Engineer: The target is an SCP2 sterol-binding domain-containing protein from Sporolactobacillaceae, possibly just one domain of it. The binder is an antibody Fv, numbered sequentially along VH and VL.

Target sequence: MLRERSEHFIDALSQKPSLTPLYKNRRFTVEIQDGYERVWIELADGKCRLLDTEPLEVDITVSGDAQMIETLMDGRERMLLMDEEGRLEVDGTLRNLLALESLFVLTGDEADSWHHRA

Starting design: VH: QVQLQQSGTELKKPGASVKISCKATGYTFIFYIIEWIKQRPGHGLEWIGEIYPLIGYINYNENFKGKATFTANTSSNTVYMQLSSLTSEDSAVYYCARFDLATDDDYWGQGTLVTVSA VL: DIVMTQSQKFMSTSVGDRVSVTCKASQNVYSDFAWYQEKPGQSPKTLIYSVTNRFSGVPDRFTGSASGTDFTLTITNVQSEDLAEYFCQQSASPPLTFGGGTKLEIK

What is the site like?

Analyst: It is mostly helical, with leucines beside charged and polar residues. Every structure and binding outcome here is predicted by modelling, not measured. At the start, VH E35 and E50 form salt bridges with target R95, and VH I33 lies against it. VH Y52 and Y57 meet target L98, and Y52 hydrogen-bonds to S102. VH F31 covers target P21 and L22, VH L54 meets L106, and framework residue VH T74 touches A118.

Engineer: Call the best design so far the parent. VH D104G removes an aspartate in CDR-H3 that has no steady target contact. How should this variant rank?

Analyst: Above the parent in predicted binding, so it becomes the new parent. The glycine makes no steady contact either, but VH F99 now rests on target R95, and VH L101 on L98 and A99. Losing the charge or freeing the backbone may let the loop settle against that helix.

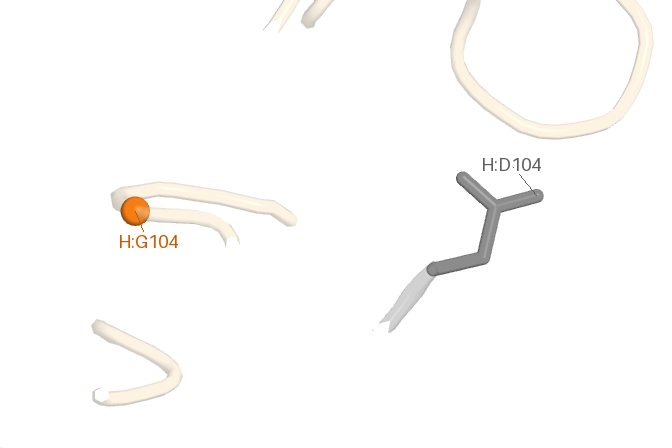
VH D104G, with no target residue near enough to draw; close-ups show old side chains in gray, new ones in orange and target residues in blue. These views use one predicted model apiece and draw its polar contacts as dashes; the text follows the consensus of the predictions, so the two can differ.

Engineer: Next come VH G56A, L101M and T103S with VL D32S. VH L101 lies against target R95, L98 and A99, and its backbone hydrogen-bonds to R26. VL D32 forms a salt bridge with R26, VH T103 grazes N25, and VH G56 has no steady contact. What's the likely effect?

Analyst: Likely a large loss in binding, and the model cannot place the variant reliably. Disturbing both partners of R26 could be costly, but no single edit can be blamed.

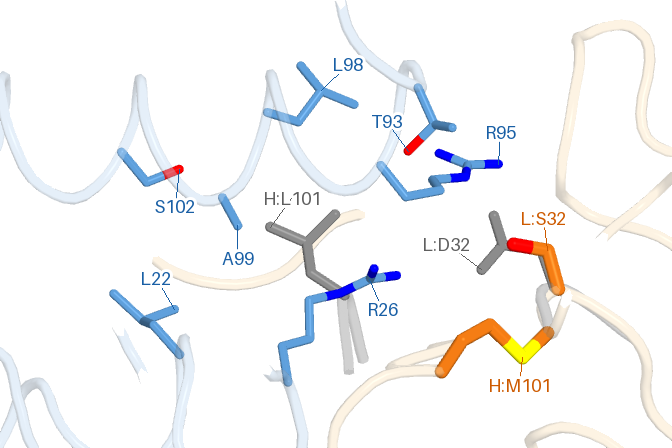
VH L101M and VL D32S laid onto the parent's pose, near target residues including R26, R95, L98 and A99.

Engineer: VL S91L replaces a CDR-L3 serine that just brushes target R95. Stronger or weaker?

Analyst: Weaker, by prediction. The leucine still only brushes R95, while VH L101 loses its hydrogen bond to target R26 and its contacts with L98 and A99. The added bulk may nudge CDR-H3 out of place.

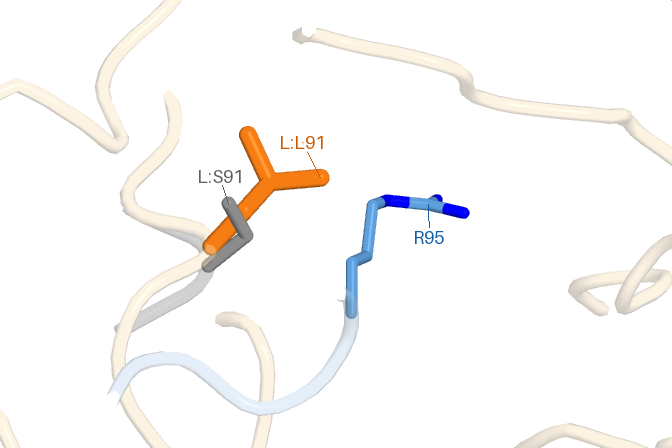
VL S91L beside target R95.

Engineer: VL A92W changes the neighboring alanine, which lightly touches target L94. Does the modelled complex tighten or loosen?

Analyst: It loosens greatly, and no trustworthy pose emerges. Tryptophan may be too large for a spot where the loop runs close to the target.

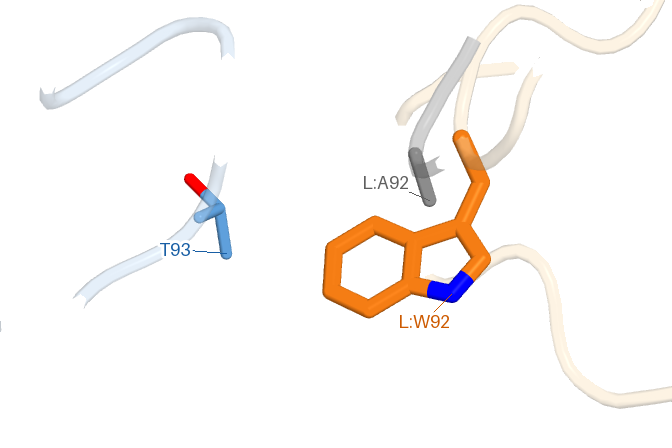
VL A92W near target T93.

Engineer: VL S91G removes the side chain of that serine at the edge of target R95. Where does it rank?

Analyst: Below the parent in predicted binding. The glycine grazes target L94 and VH I33 gains L98, but VH L101 leaves L98 and A99, and VL L96 leaves R95. Both larger and smaller replacements unsettle VH L101, so serine may help support the neighboring loop.

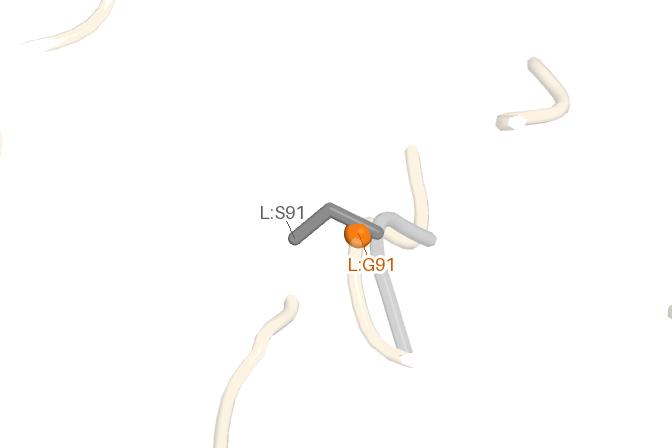
VL S91G, with no target residue close enough to show.

Engineer: VL L96M swaps a CDR-L3 leucine that rests against target R95. What should we expect?

Analyst: Likely no real change in binding, so the parent stays. Methionine keeps the contact, and either nonpolar side chain can presumably lie along the arginine's carbon stem.

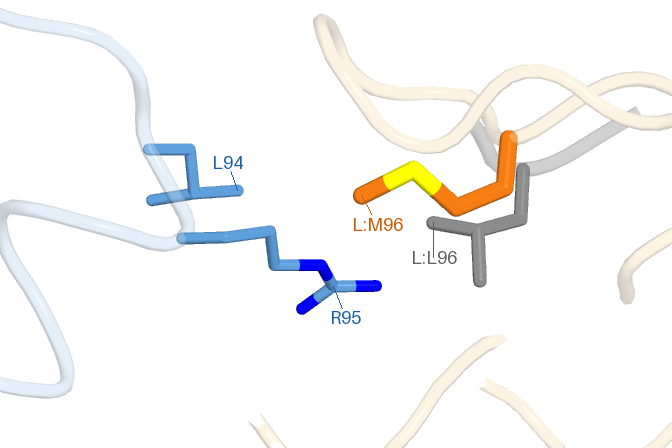
VL L96M with target L94 and R95.

Engineer: VH I30K changes a CDR-H1 isoleucine lying against target H115. Is binding stronger or weaker?

Analyst: Predicted to be much weaker, with no dependable pose. Trading a compact nonpolar side chain for a flexible, charged one may spoil the packing there, though there are no new contacts to confirm that.

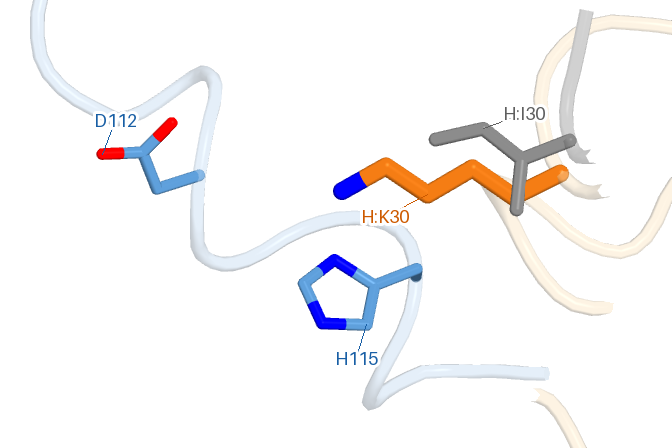
VH I30K laid onto the parent's pose, near target D112 and H115.

Engineer: VH F99N replaces the CDR-H3 ring that sits on target R95. Does the model show a tighter or looser complex?

Analyst: Neither; it is about unchanged, and the edit is not kept. Asparagine only skims R95, and VL L96 loses its contact there too. The ring seems dispensable, perhaps because the salt bridges do more to hold that arginine.

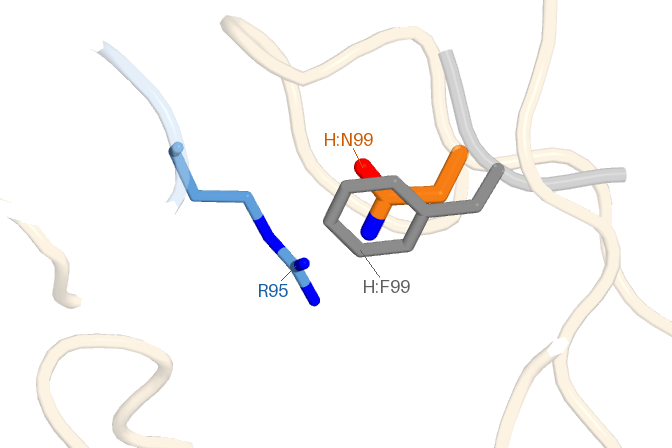
VH F99N beside target R95.

Engineer: Now take VH L101M alone. The leucine touches target R95, L98 and A99, with its backbone bonded to R26. How does it rank?

Analyst: Below the parent, as predicted binding falls. Methionine keeps only R95, and VL L96 comes off that residue, although VH Y52 gains target L98. Leucine's branched shape probably fits this helix better. The edit may explain part of the earlier combined variant's larger loss.

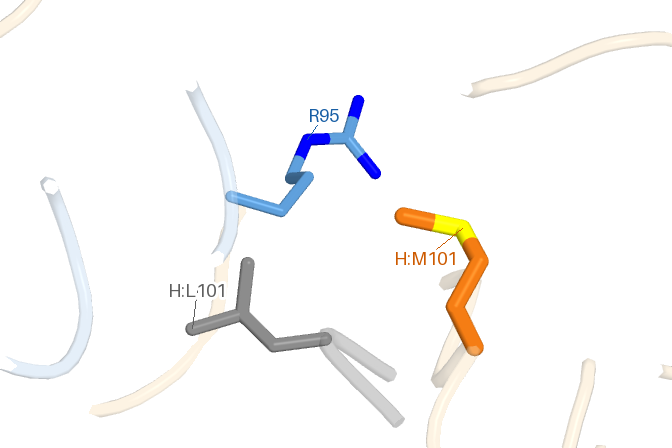
VH L101M beside target R95.

Engineer: VH F29Y adds a hydroxyl to a CDR-H1 phenylalanine with no steady target contact. What is the likely effect?

Analyst: Likely a large gain in binding, making this the new parent. The tyrosine meets target P21, as does VH A102. VH Y57 gains target L80, and VH L101 gains L22 while losing A99. VH L54 leaves target S102 and L106. Aromatic rings pack well against proline, but such widespread changes suggest that a shift of the whole interface may matter as much.

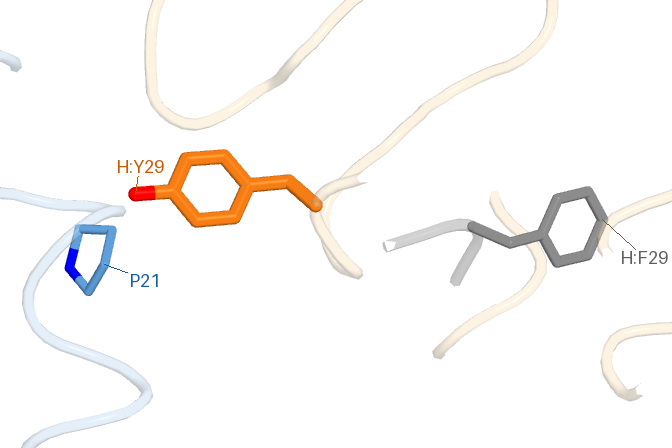
VH F29Y beside target P21.

Engineer: The next variant combines VH Y32N in CDR-H1, VH T103S and D106T in CDR-H3, and VL S31N in CDR-L1. None of the old residues steadily touches the target. Stronger or weaker?

Analyst: Stronger in the prediction, and all four edits carry forward. The new residues make no steady contact either, but VH L54 returns to target L106. The effect is presumably indirect, and cannot be assigned to any one edit.

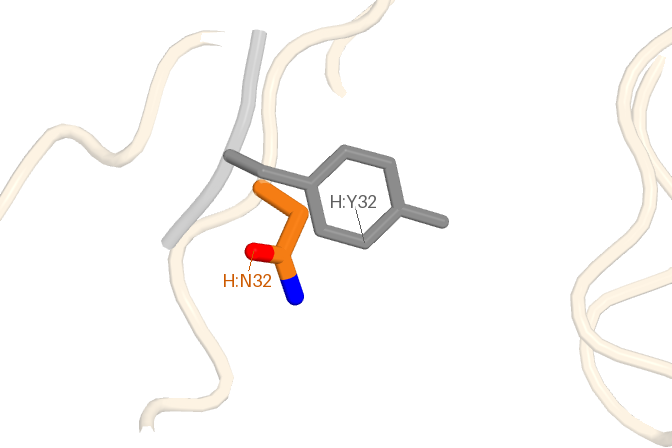
VH Y32N, with no target residue within drawing range.

Engineer: VH L54V shortens the CDR-H2 leucine now touching target L106 and A118. Does that tighten or loosen the modelled complex?

Analyst: Neither to any real degree, so the parent stands. Valine keeps L106 and gives up A118, which suggests that the latter contact adds little.

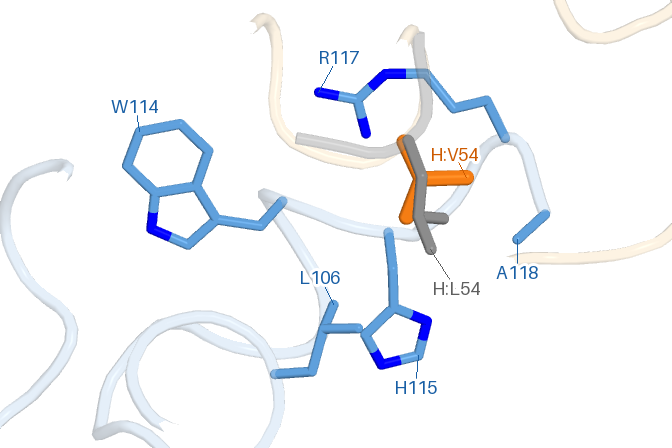
VH L54V among target L106, W114, H115, R117 and A118.

Engineer: VH L54A cuts the same leucine further back from target L106 and A118. Where does that rank?

Analyst: Level with the parent in predicted binding, and it is not adopted. Alanine hardly reaches L106, so even that packing appears optional.

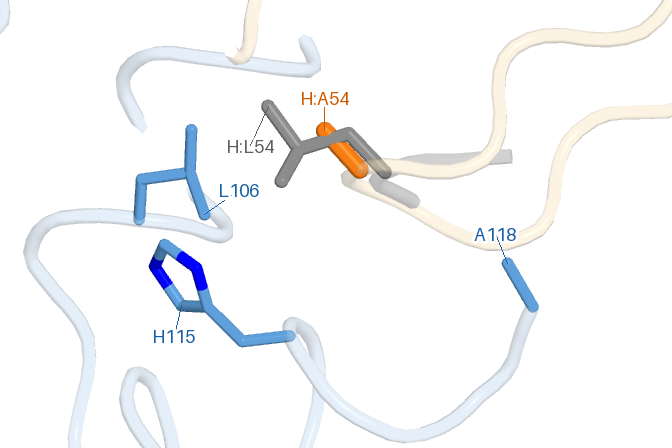
VH L54A near target L106, H115 and A118.

Engineer: VH F31V replaces the CDR-H1 ring covering target L19 and L22. What's the likely result?

Analyst: Likely a loss in binding. Valine only grazes L22, and VH I30 picking up L19 does not make up for it. This nonpolar patch probably needs the ring's reach and breadth.

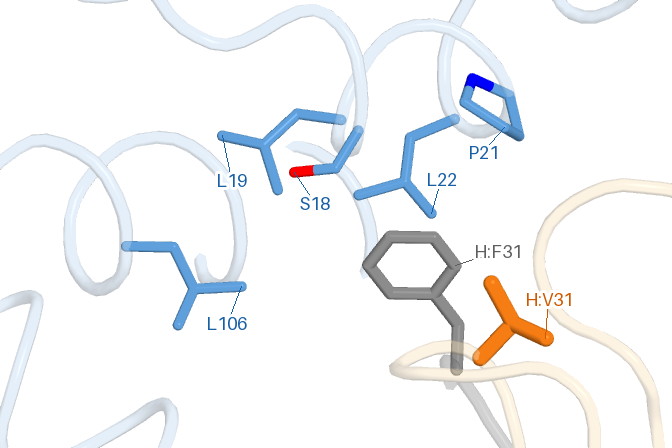
VH F31V near target S18, L19, P21, L22 and L106.

Engineer: Consider VH Y29S and L54V with VL N31S and F33L. VH Y29 rests on target P21, and VH L54 on L106 and A118. The two CDR-L1 residues have no steady contact. Stronger or weaker?

Analyst: Neither; predicted binding is about equal, so the parent remains. VH S29 has no steady contact, VH V54 skims target L106, W114 and H115, and the edited VL positions stay clear. VH E50 loses its salt bridge to target R95, while VL S91 gains a hydrogen bond to it and VH A102 gains L22. These changes may offset one another, but the tyrosine's contact with P21 looks replaceable in this combination.

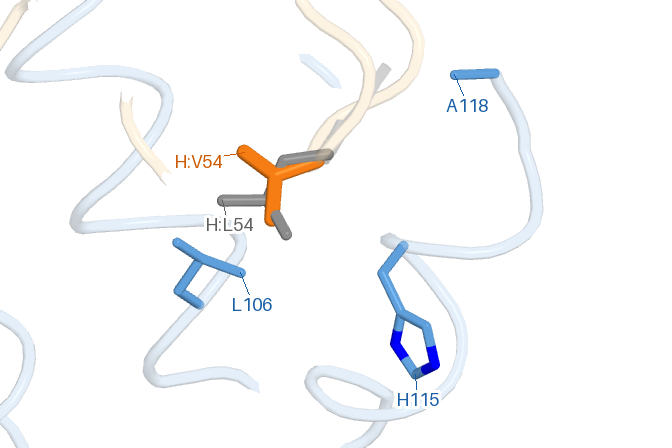
VH L54V from the combined variant, near target L106, H115 and A118.

Engineer: Which design is best overall?

Analyst: The one carrying VH F29Y, Y32N, T103S, D104G and D106T with VL S31N. It is predicted to bind far better than the start, and its modelled interface is confident.

Final design: VH: QVQLQQSGTELKKPGASVKISCKATGYTYIFNIIEWIKQRPGHGLEWIGEIYPLIGYINYNENFKGKATFTANTSSNTVYMQLSSLTSEDSAVYYCARFDLASGDTYWGQGTLVTVSA VL: DIVMTQSQKFMSTSVGDRVSVTCKASQNVYNDFAWYQEKPGQSPKTLIYSVTNRFSGVPDRFTGSASGTDFTLTITNVQSEDLAEYFCQQSASPPLTFGGGTKLEIK

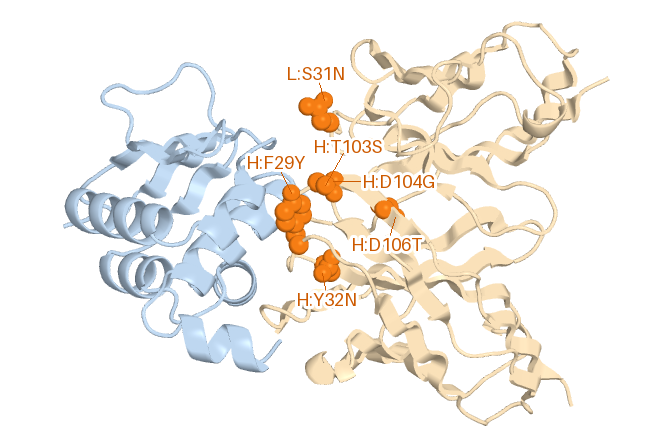
The final complex, with the target in pale blue, the binder in pale orange and side chains that differ from the start as orange spheres.

Engineer: What does this target want from a binder?

Analyst: The predictions favor nonpolar packing around a charged anchor. The acids VH E35 and E50 pair with target R95, though neither is edited directly. Leucine at VH 101 spans target L22, R95, L98 and A99, with a backbone bond to R26. A broad ring at VH 31 covers target L19 and L22, and tyrosine is preferred to phenylalanine at VH 29, beside P21.

Around these, VH Y52 bonds to target S102, VH I55 meets E101 and V105, and VH Y57 lies against R78, L80 and L98. VL Y30 touches target T93, while VL P94 and the backbone of VL A92 engage L94.

The predictions also favor glycine over aspartate at VH 104, serine at VL 91 and the small alanine at VL 92. VH 54, VH 99 and VL 96 tolerate the replacements tried. The edits to avoid are lysine at VH 30, valine at VH 31, methionine at VH 101, leucine or glycine at VL 91, and tryptophan at VL 92.